# Editing a minibinder against an Allomuricauda DUF6922 domain-containing protein

Target, a DUF6922 domain-containing protein from Allomuricauda: MEKRNVHIDSGIKGDRSIEGIFEKGFFWDVDPSRVFLKKNAGFIIDRILRWSNVPGALDRLEEIYPVGMIKRRAKAHRDIRSNEVFDILSSRYNIPKKDFLYYRSF

Starting minibinder: GESLEELKERLKRALREVSGDEEFSDRQLHEFFQRLNNAKTDEERKRAFRELISRIERIIRRRRAQ

Backbone model:
Amino acid sequence: MEKRNVHIDSGIKGDRSIEGIFEKGFFWDVDPSRVFLKKNAGFIIDRILRWSNVPGALDRLEEIYPVGMIKRRAKAHRDIRSNEVFDILSSRYNIPKKDFLYYRSF
Amino acid sequence: GESLEELKERLKRALREVSGDEEFSDRQLHEFFQRLNNAKTDEERKRAFRELISRIERIIRRRRAQ
């Protein structure tokens, strides 16, 4: 435990970049060496959720982040653009369609 | 020619402009992801960016002509 820097609100030590962790295409628009798993968790989770119809994407995400965190971000996601993605997330995380805050039918 | 960084910025702008258009789909973006994943050189990456940008620009031009 890293005592001098650990508070209830921090707890993150040795943060690793996404470089080499996800397929390059998911993060085409950023420098992967400057995107960190703990610091940028929301951005990373939201990006993979947006593309959760890509095989293996959610499996990889769950290896890194707790399912509870992923589910909460899925329900609040503002940029899902297909029925397929909503269906995948609904089925995988037991989210009724009405529980997505920004649900849209396409 | 354009640098990779310049192409990234052009694509970001193009994607914002084409947002919601029926002729542009997530399938085209997913195909682009696969091209980037399989690319071995910066020229191959730049080509992938240029081809997607060109497709989006044709959609935008067609919309403006209406």

All structures and outcomes described here were predicted by computation, and none was measured in an experiment.

## Helix 1 and the target's W28–D29 loop

The first candidate carried K12A and was predicted to diminish binding. In the starting design, K12 on the binder's helix 1 lay against the target's W28 and D29 and formed a hydrogen bond to the D29 backbone. Alanine only grazed W28. Lysine offers a long hydrocarbon stem and a hydrogen-bond donor at its tip, and losing both probably accounted for the decline. The starting design remained the parent sequence.

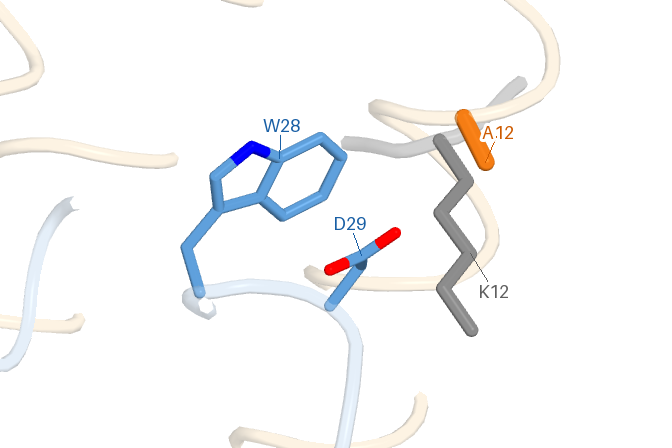
K12A beside the target's W28 and D29, with the old side chain in gray, the new one in orange and target residues in blue. These views use one predicted model apiece and draw its polar contacts as dashes; the text counts only contacts that most of the models share.

## Helix 2 and the target's R50–P55 stretch

With H30K, on helix 2, predicted affinity was higher. The histidine had rested against the target's V54. Lysine kept that contact, extended along the target's N53 and hydrogen-bonded to its backbone. A longer, more flexible donor seemed better able to reach this loop, where a backbone carbonyl could accept the bond. This candidate became the parent sequence.

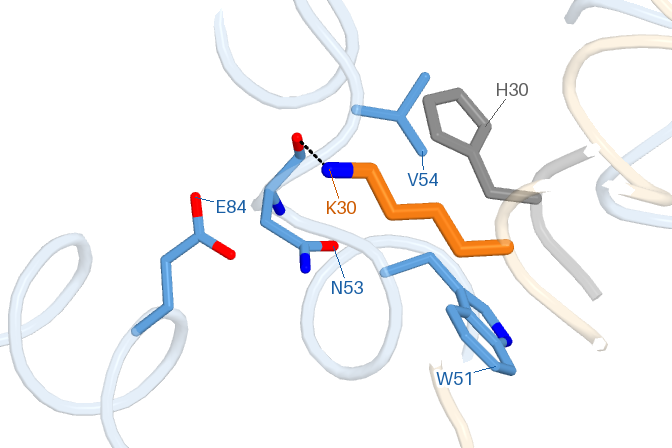
H30K with the target's W51, N53, V54 and E84.

Q34M, a turn further along the same helix, was superior by the score. Glutamine had only brushed the target's P55, and methionine made similarly light contact with both V54 and P55. A nonpolar side chain plausibly suited valine and proline better than an amide did, although such faint contacts gave only a partial explanation. M34 joined K30 in the parent sequence.

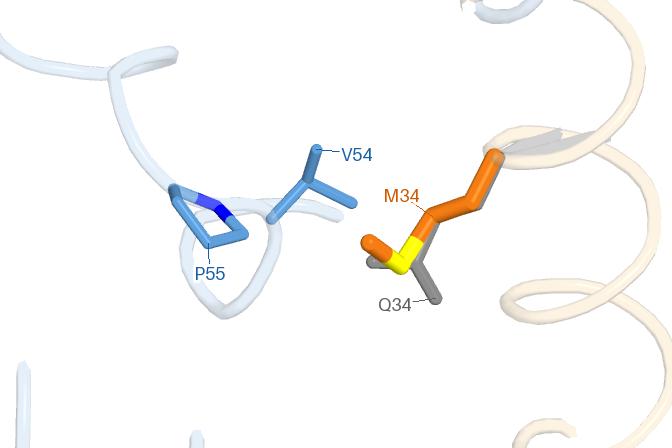
Q34M next to the target's V54 and P55.

K30L left predicted affinity about the same. In the current parent sequence, K30 touched the target's W51, N53 and V54 and held its hydrogen bond to the N53 backbone. Leucine retained only the W51 contact, while elsewhere the binder's N37 gained a hydrogen bond to the backbone of the target's K24. That bond, or leucine's nonpolar fit against tryptophan, may have offset the losses. Either way, the bond to N53 was not indispensable. K30 was retained.

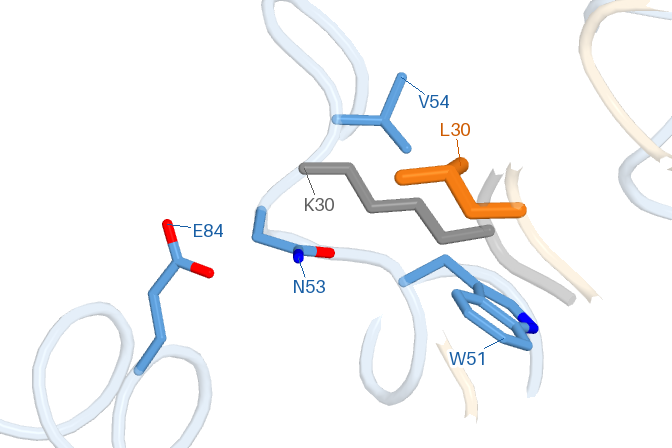
K30L shown with the target's W51, N53, V54 and E84.

The candidate with D26F was far inferior by the score. The binder's D26, on helix 2, had formed a salt bridge with the target's R50 and had also lain against W51 and R81. With phenylalanine there, the binder adopted a different pose, in which the new ring met the target's E23, G25, F26, W51 and V54.

Those contacts belonged to a rearranged complex and were not additions to the original interface. A small acidic side chain suits a site flanked by arginines, and replacing it with a bulky neutral ring probably removed an interaction that helped to position the helix. The edit was dropped.

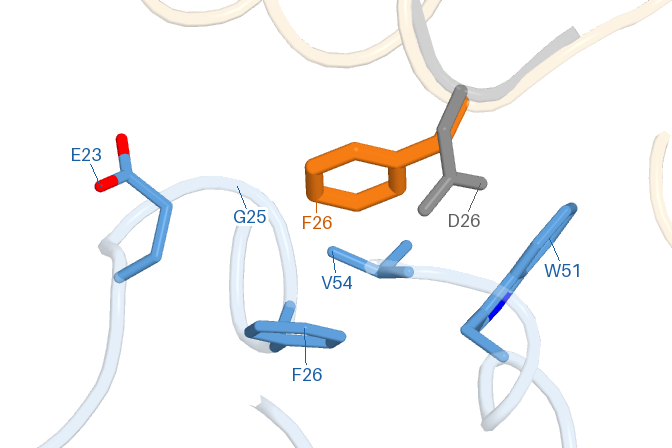
D26F, with the old binder laid onto the new pose, among the target's E23, G25, F26, W51 and V54.

K30H, which restored the original residue with M34 now present, lowered predicted affinity. Histidine touched only the target's W51, giving up lysine's contacts with N53 and V54 and the backbone hydrogen bond. This agreed with the earlier comparison of the same two residues. Leucine had lost those contacts too without a penalty, however, so their loss could not be the whole reason. The rigid, polar imidazole may have offered neither lysine's reach nor leucine's hydrophobic surface. The parent sequence kept K30.

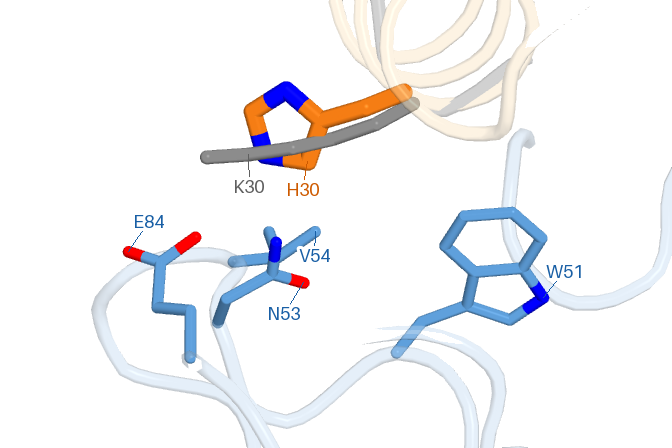
K30H near the target's W51, N53, V54 and E84.

## Around the target's W28

K12Y was predicted to diminish binding sharply. Tyrosine on helix 1 still lay against the target's W28, but the contact with D29 and the hydrogen bond to its backbone were gone. Alanine had also lost D29, which suggested that lysine's reach to this residue mattered and that touching W28 could not replace it. The positive charge may also have suited the acidic neighbour, though no salt bridge was seen. The contacts did not explain why the penalty was so large with tyrosine. K12 stayed in place.

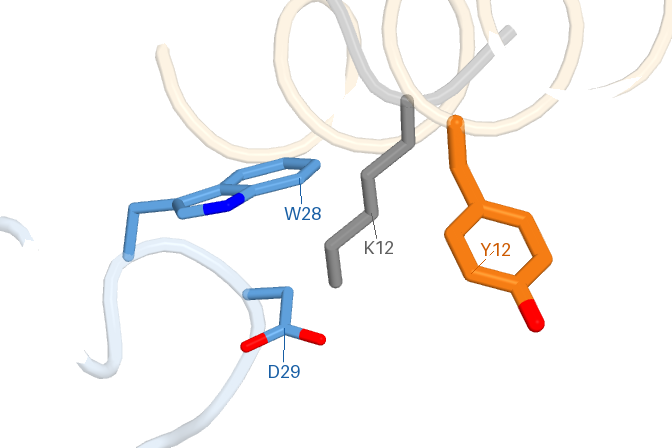
K12Y alongside the target's W28 and D29.

For F33I, predicted affinity was much higher. In the parent sequence, F33 on helix 2 sat against the target's G25, W28 and W51. Isoleucine kept G25 and W51, let go of W28 and picked up the target's F26. A compact, branched hydrophobe may have fitted among these rings more comfortably than another aromatic did, allowing the helix to settle against the target.

Phenylalanine had itself touched the target's F26 in the starting design, so that contact alone was unlikely to explain a gain of this size. I33 was carried forward with K30 and M34 in the new parent sequence.

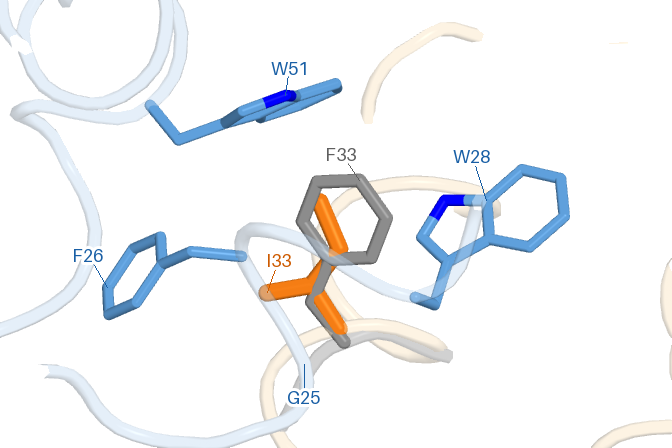
F33I amid the target's G25, F26, W28 and W51.

## Helix 3 and the helix 2 contact with W28

R55L, on helix 3, made no appreciable difference to the score. Neither arginine nor leucine had a lasting contact with the target. Exchanging a charged side chain for a hydrophobic one can affect folding or solubility, but here it offered nothing to the modelled interface. The parent sequence was left as it stood.

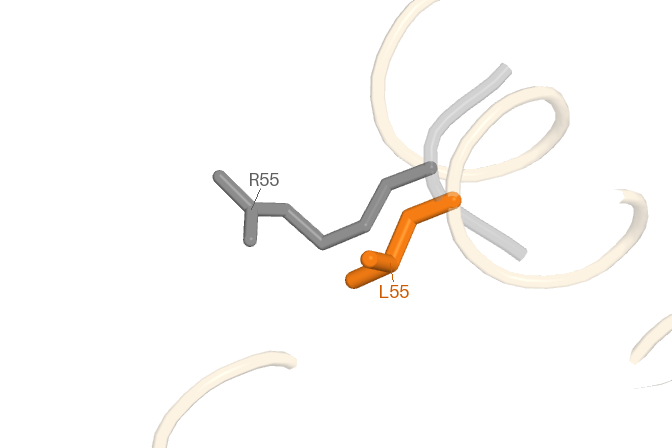
R55L, with no target residue close enough to be drawn.

The charge reversal R45E gave essentially unchanged predicted affinity. R45, also on helix 3, had placed its positive charge near the target's K24. Glutamate rested against that lysine and formed a salt bridge with it. Replacing like charges with opposite ones is attractive chemistry, yet it brought no net benefit here. One possible reason was that water screened this pair, weakening both the repulsion and the attraction. R45 was kept.

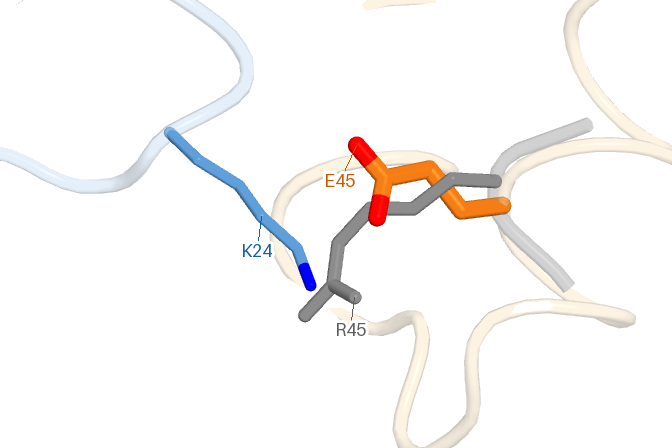
R45E beside the target's K24.

F32M was neither superior nor inferior by the score. The binder's F32, on helix 2, lay against the target's W28, and methionine did the same. Its flexible, nonpolar side chain apparently covered the tryptophan about as well as the phenyl ring had, so aromatic character did not seem to be required. The edit was not adopted.

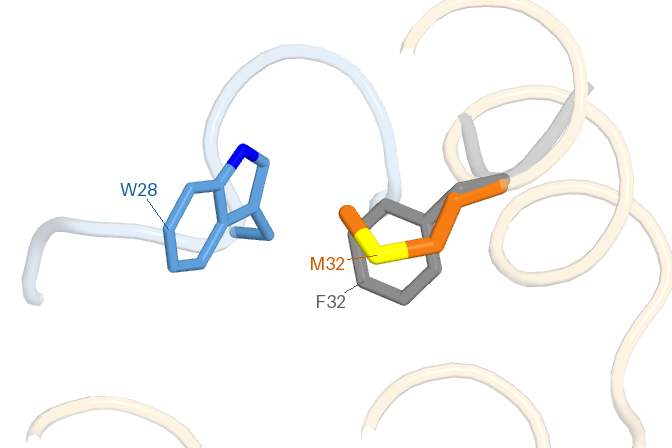
F32M with the target's W28.

With E51K on helix 3, predicted affinity again held roughly level. The binder's residue 51 made no persistent contact with the target as either glutamate or lysine. On helix 1, the binder's K8 came to rest against the target's D29, but this indirect change brought no evident advantage. E51 remained in the parent sequence.

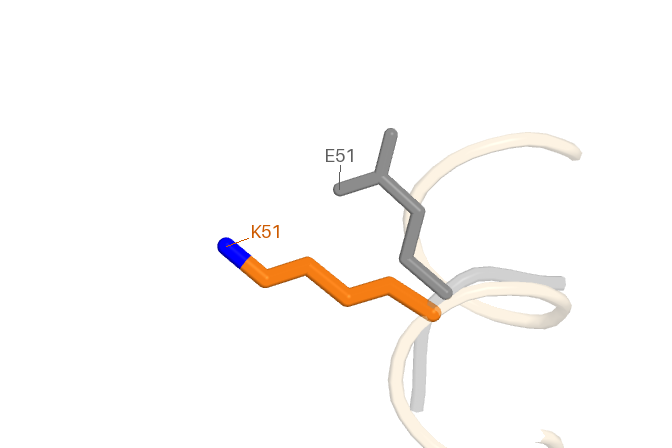
E51K, where no target residue lies near enough to be shown.

## Positions across the helical bundle

K30R was predicted to leave binding much as it was. Arginine preserved lysine's contacts with the target's W51 and N53, including the hydrogen bond to the N53 backbone, but no longer touched V54. Both residues carry a positively charged donor on a long stem, which probably made them close to interchangeable at this helix 2 site. Lysine was retained.

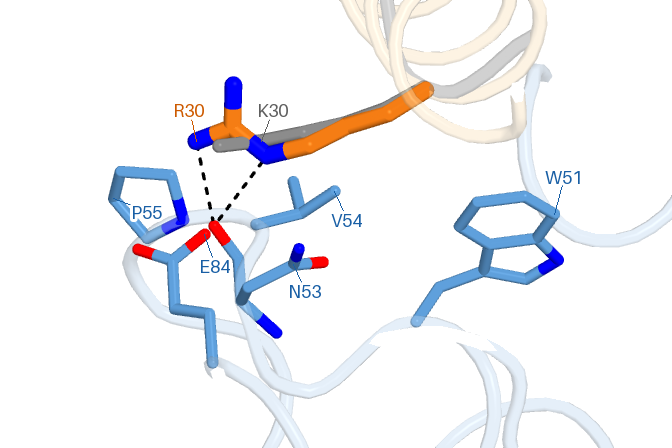
K30R with the target's W51, N53, V54, P55 and E84.

The R45Y candidate was on a par with the parent sequence by the score. Tyrosine removed the like-charge pairing with the target's K24 and lay against that residue instead. Elsewhere, the binder's K8 gained a hydrogen bond to the backbone of the target's W28. Together with the glutamate result, this suggested that the charge near K24 was not limiting the modelled interaction. The edit was set aside.

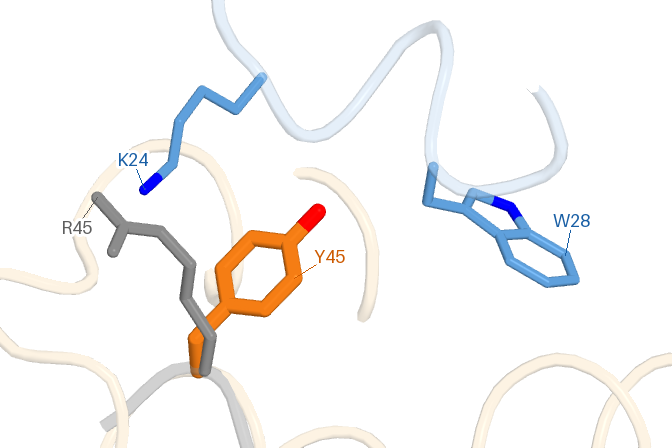
R45Y near the target's K24 and W28.

E5R, near the start of helix 1, produced no meaningful shift in predicted affinity. Both side chains stayed out of regular contact with the target, so the reversed charge had no direct partner there. The parent sequence kept E5.

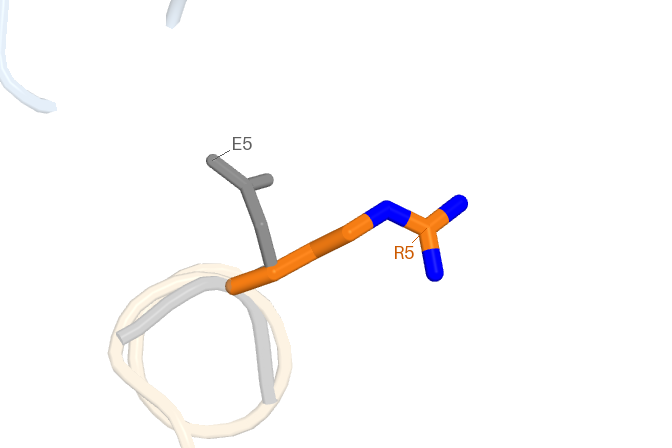
E5R, with no target residue within drawing distance.

For F32Y, predicted affinity was lower. Phenylalanine on helix 2 had pressed against the target's W28, whereas tyrosine held no stable contact with the target. The residues differ only by a hydroxyl, which may have been too polar or too bulky for this spot and turned the ring away. That reading also fitted the tolerance for methionine, which was nonpolar and kept the W28 contact. F32 was retained.

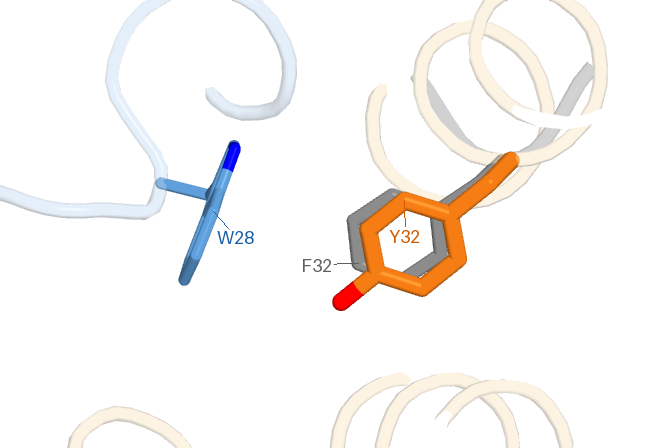
F32Y and the target's W28.

## The resulting complex

The best design overall carried H30K/F33I/Q34M, all on helix 2. It was far superior to the starting design by the score, and its interface was predicted with confidence. In this model, M34 rested fully against the target's V54 and P55, which it had only skimmed when first introduced.

Final minibinder: GESLEELKERLKRALREVSGDEEFSDRQLKEFIMRLNNAKTDEERKRAFRELISRIERIIRRRRAQ

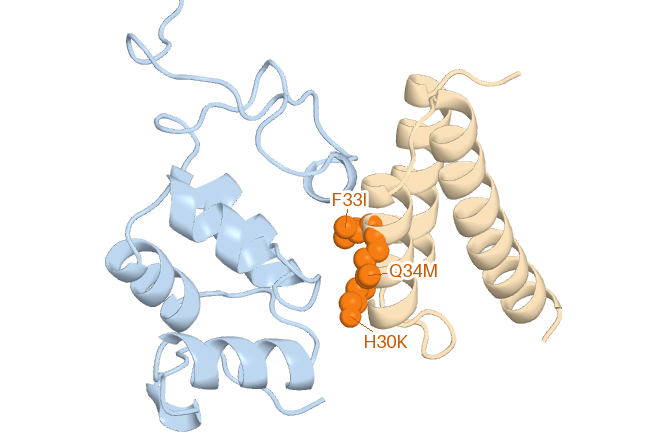
The whole final complex, with the target in pale blue, the binder in pale orange and side chains that differ from the start as orange spheres.

## What this target wants from a binder

The predictions favored hydrophobic coverage of the target's W28 and W51. Binder residues L11, L15, F32, L36 and F49 gathered around W28, and L29 lay on W51, although of these only F32 was varied. Position 32 accepted phenylalanine or methionine. At position 33, isoleucine against the target's G25, F26 and W51 was strongly preferred to phenylalanine, and at position 34 methionine suited the target's V54 and P55 better than glutamine.

Around this nonpolar centre, the models favored lysine at binder position 12, reaching the target's D29 backbone, and aspartate at position 26, paired with the target's R50. Position 30 did well with lysine or arginine bonded to the target's N53 backbone, and about equally well with leucine. The binder's N37 hydrogen-bonded to the target's G25 backbone but was never edited.

The residues to avoid, by these predictions, were above all tyrosine at 12 and phenylalanine at 26, followed by alanine at 12, histidine at 30 and tyrosine at 32. Edits at binder positions 5, 51 and 55, away from the target, offered no computed gain, and neither did relieving the like-charge pairing between position 45 and the target's K24.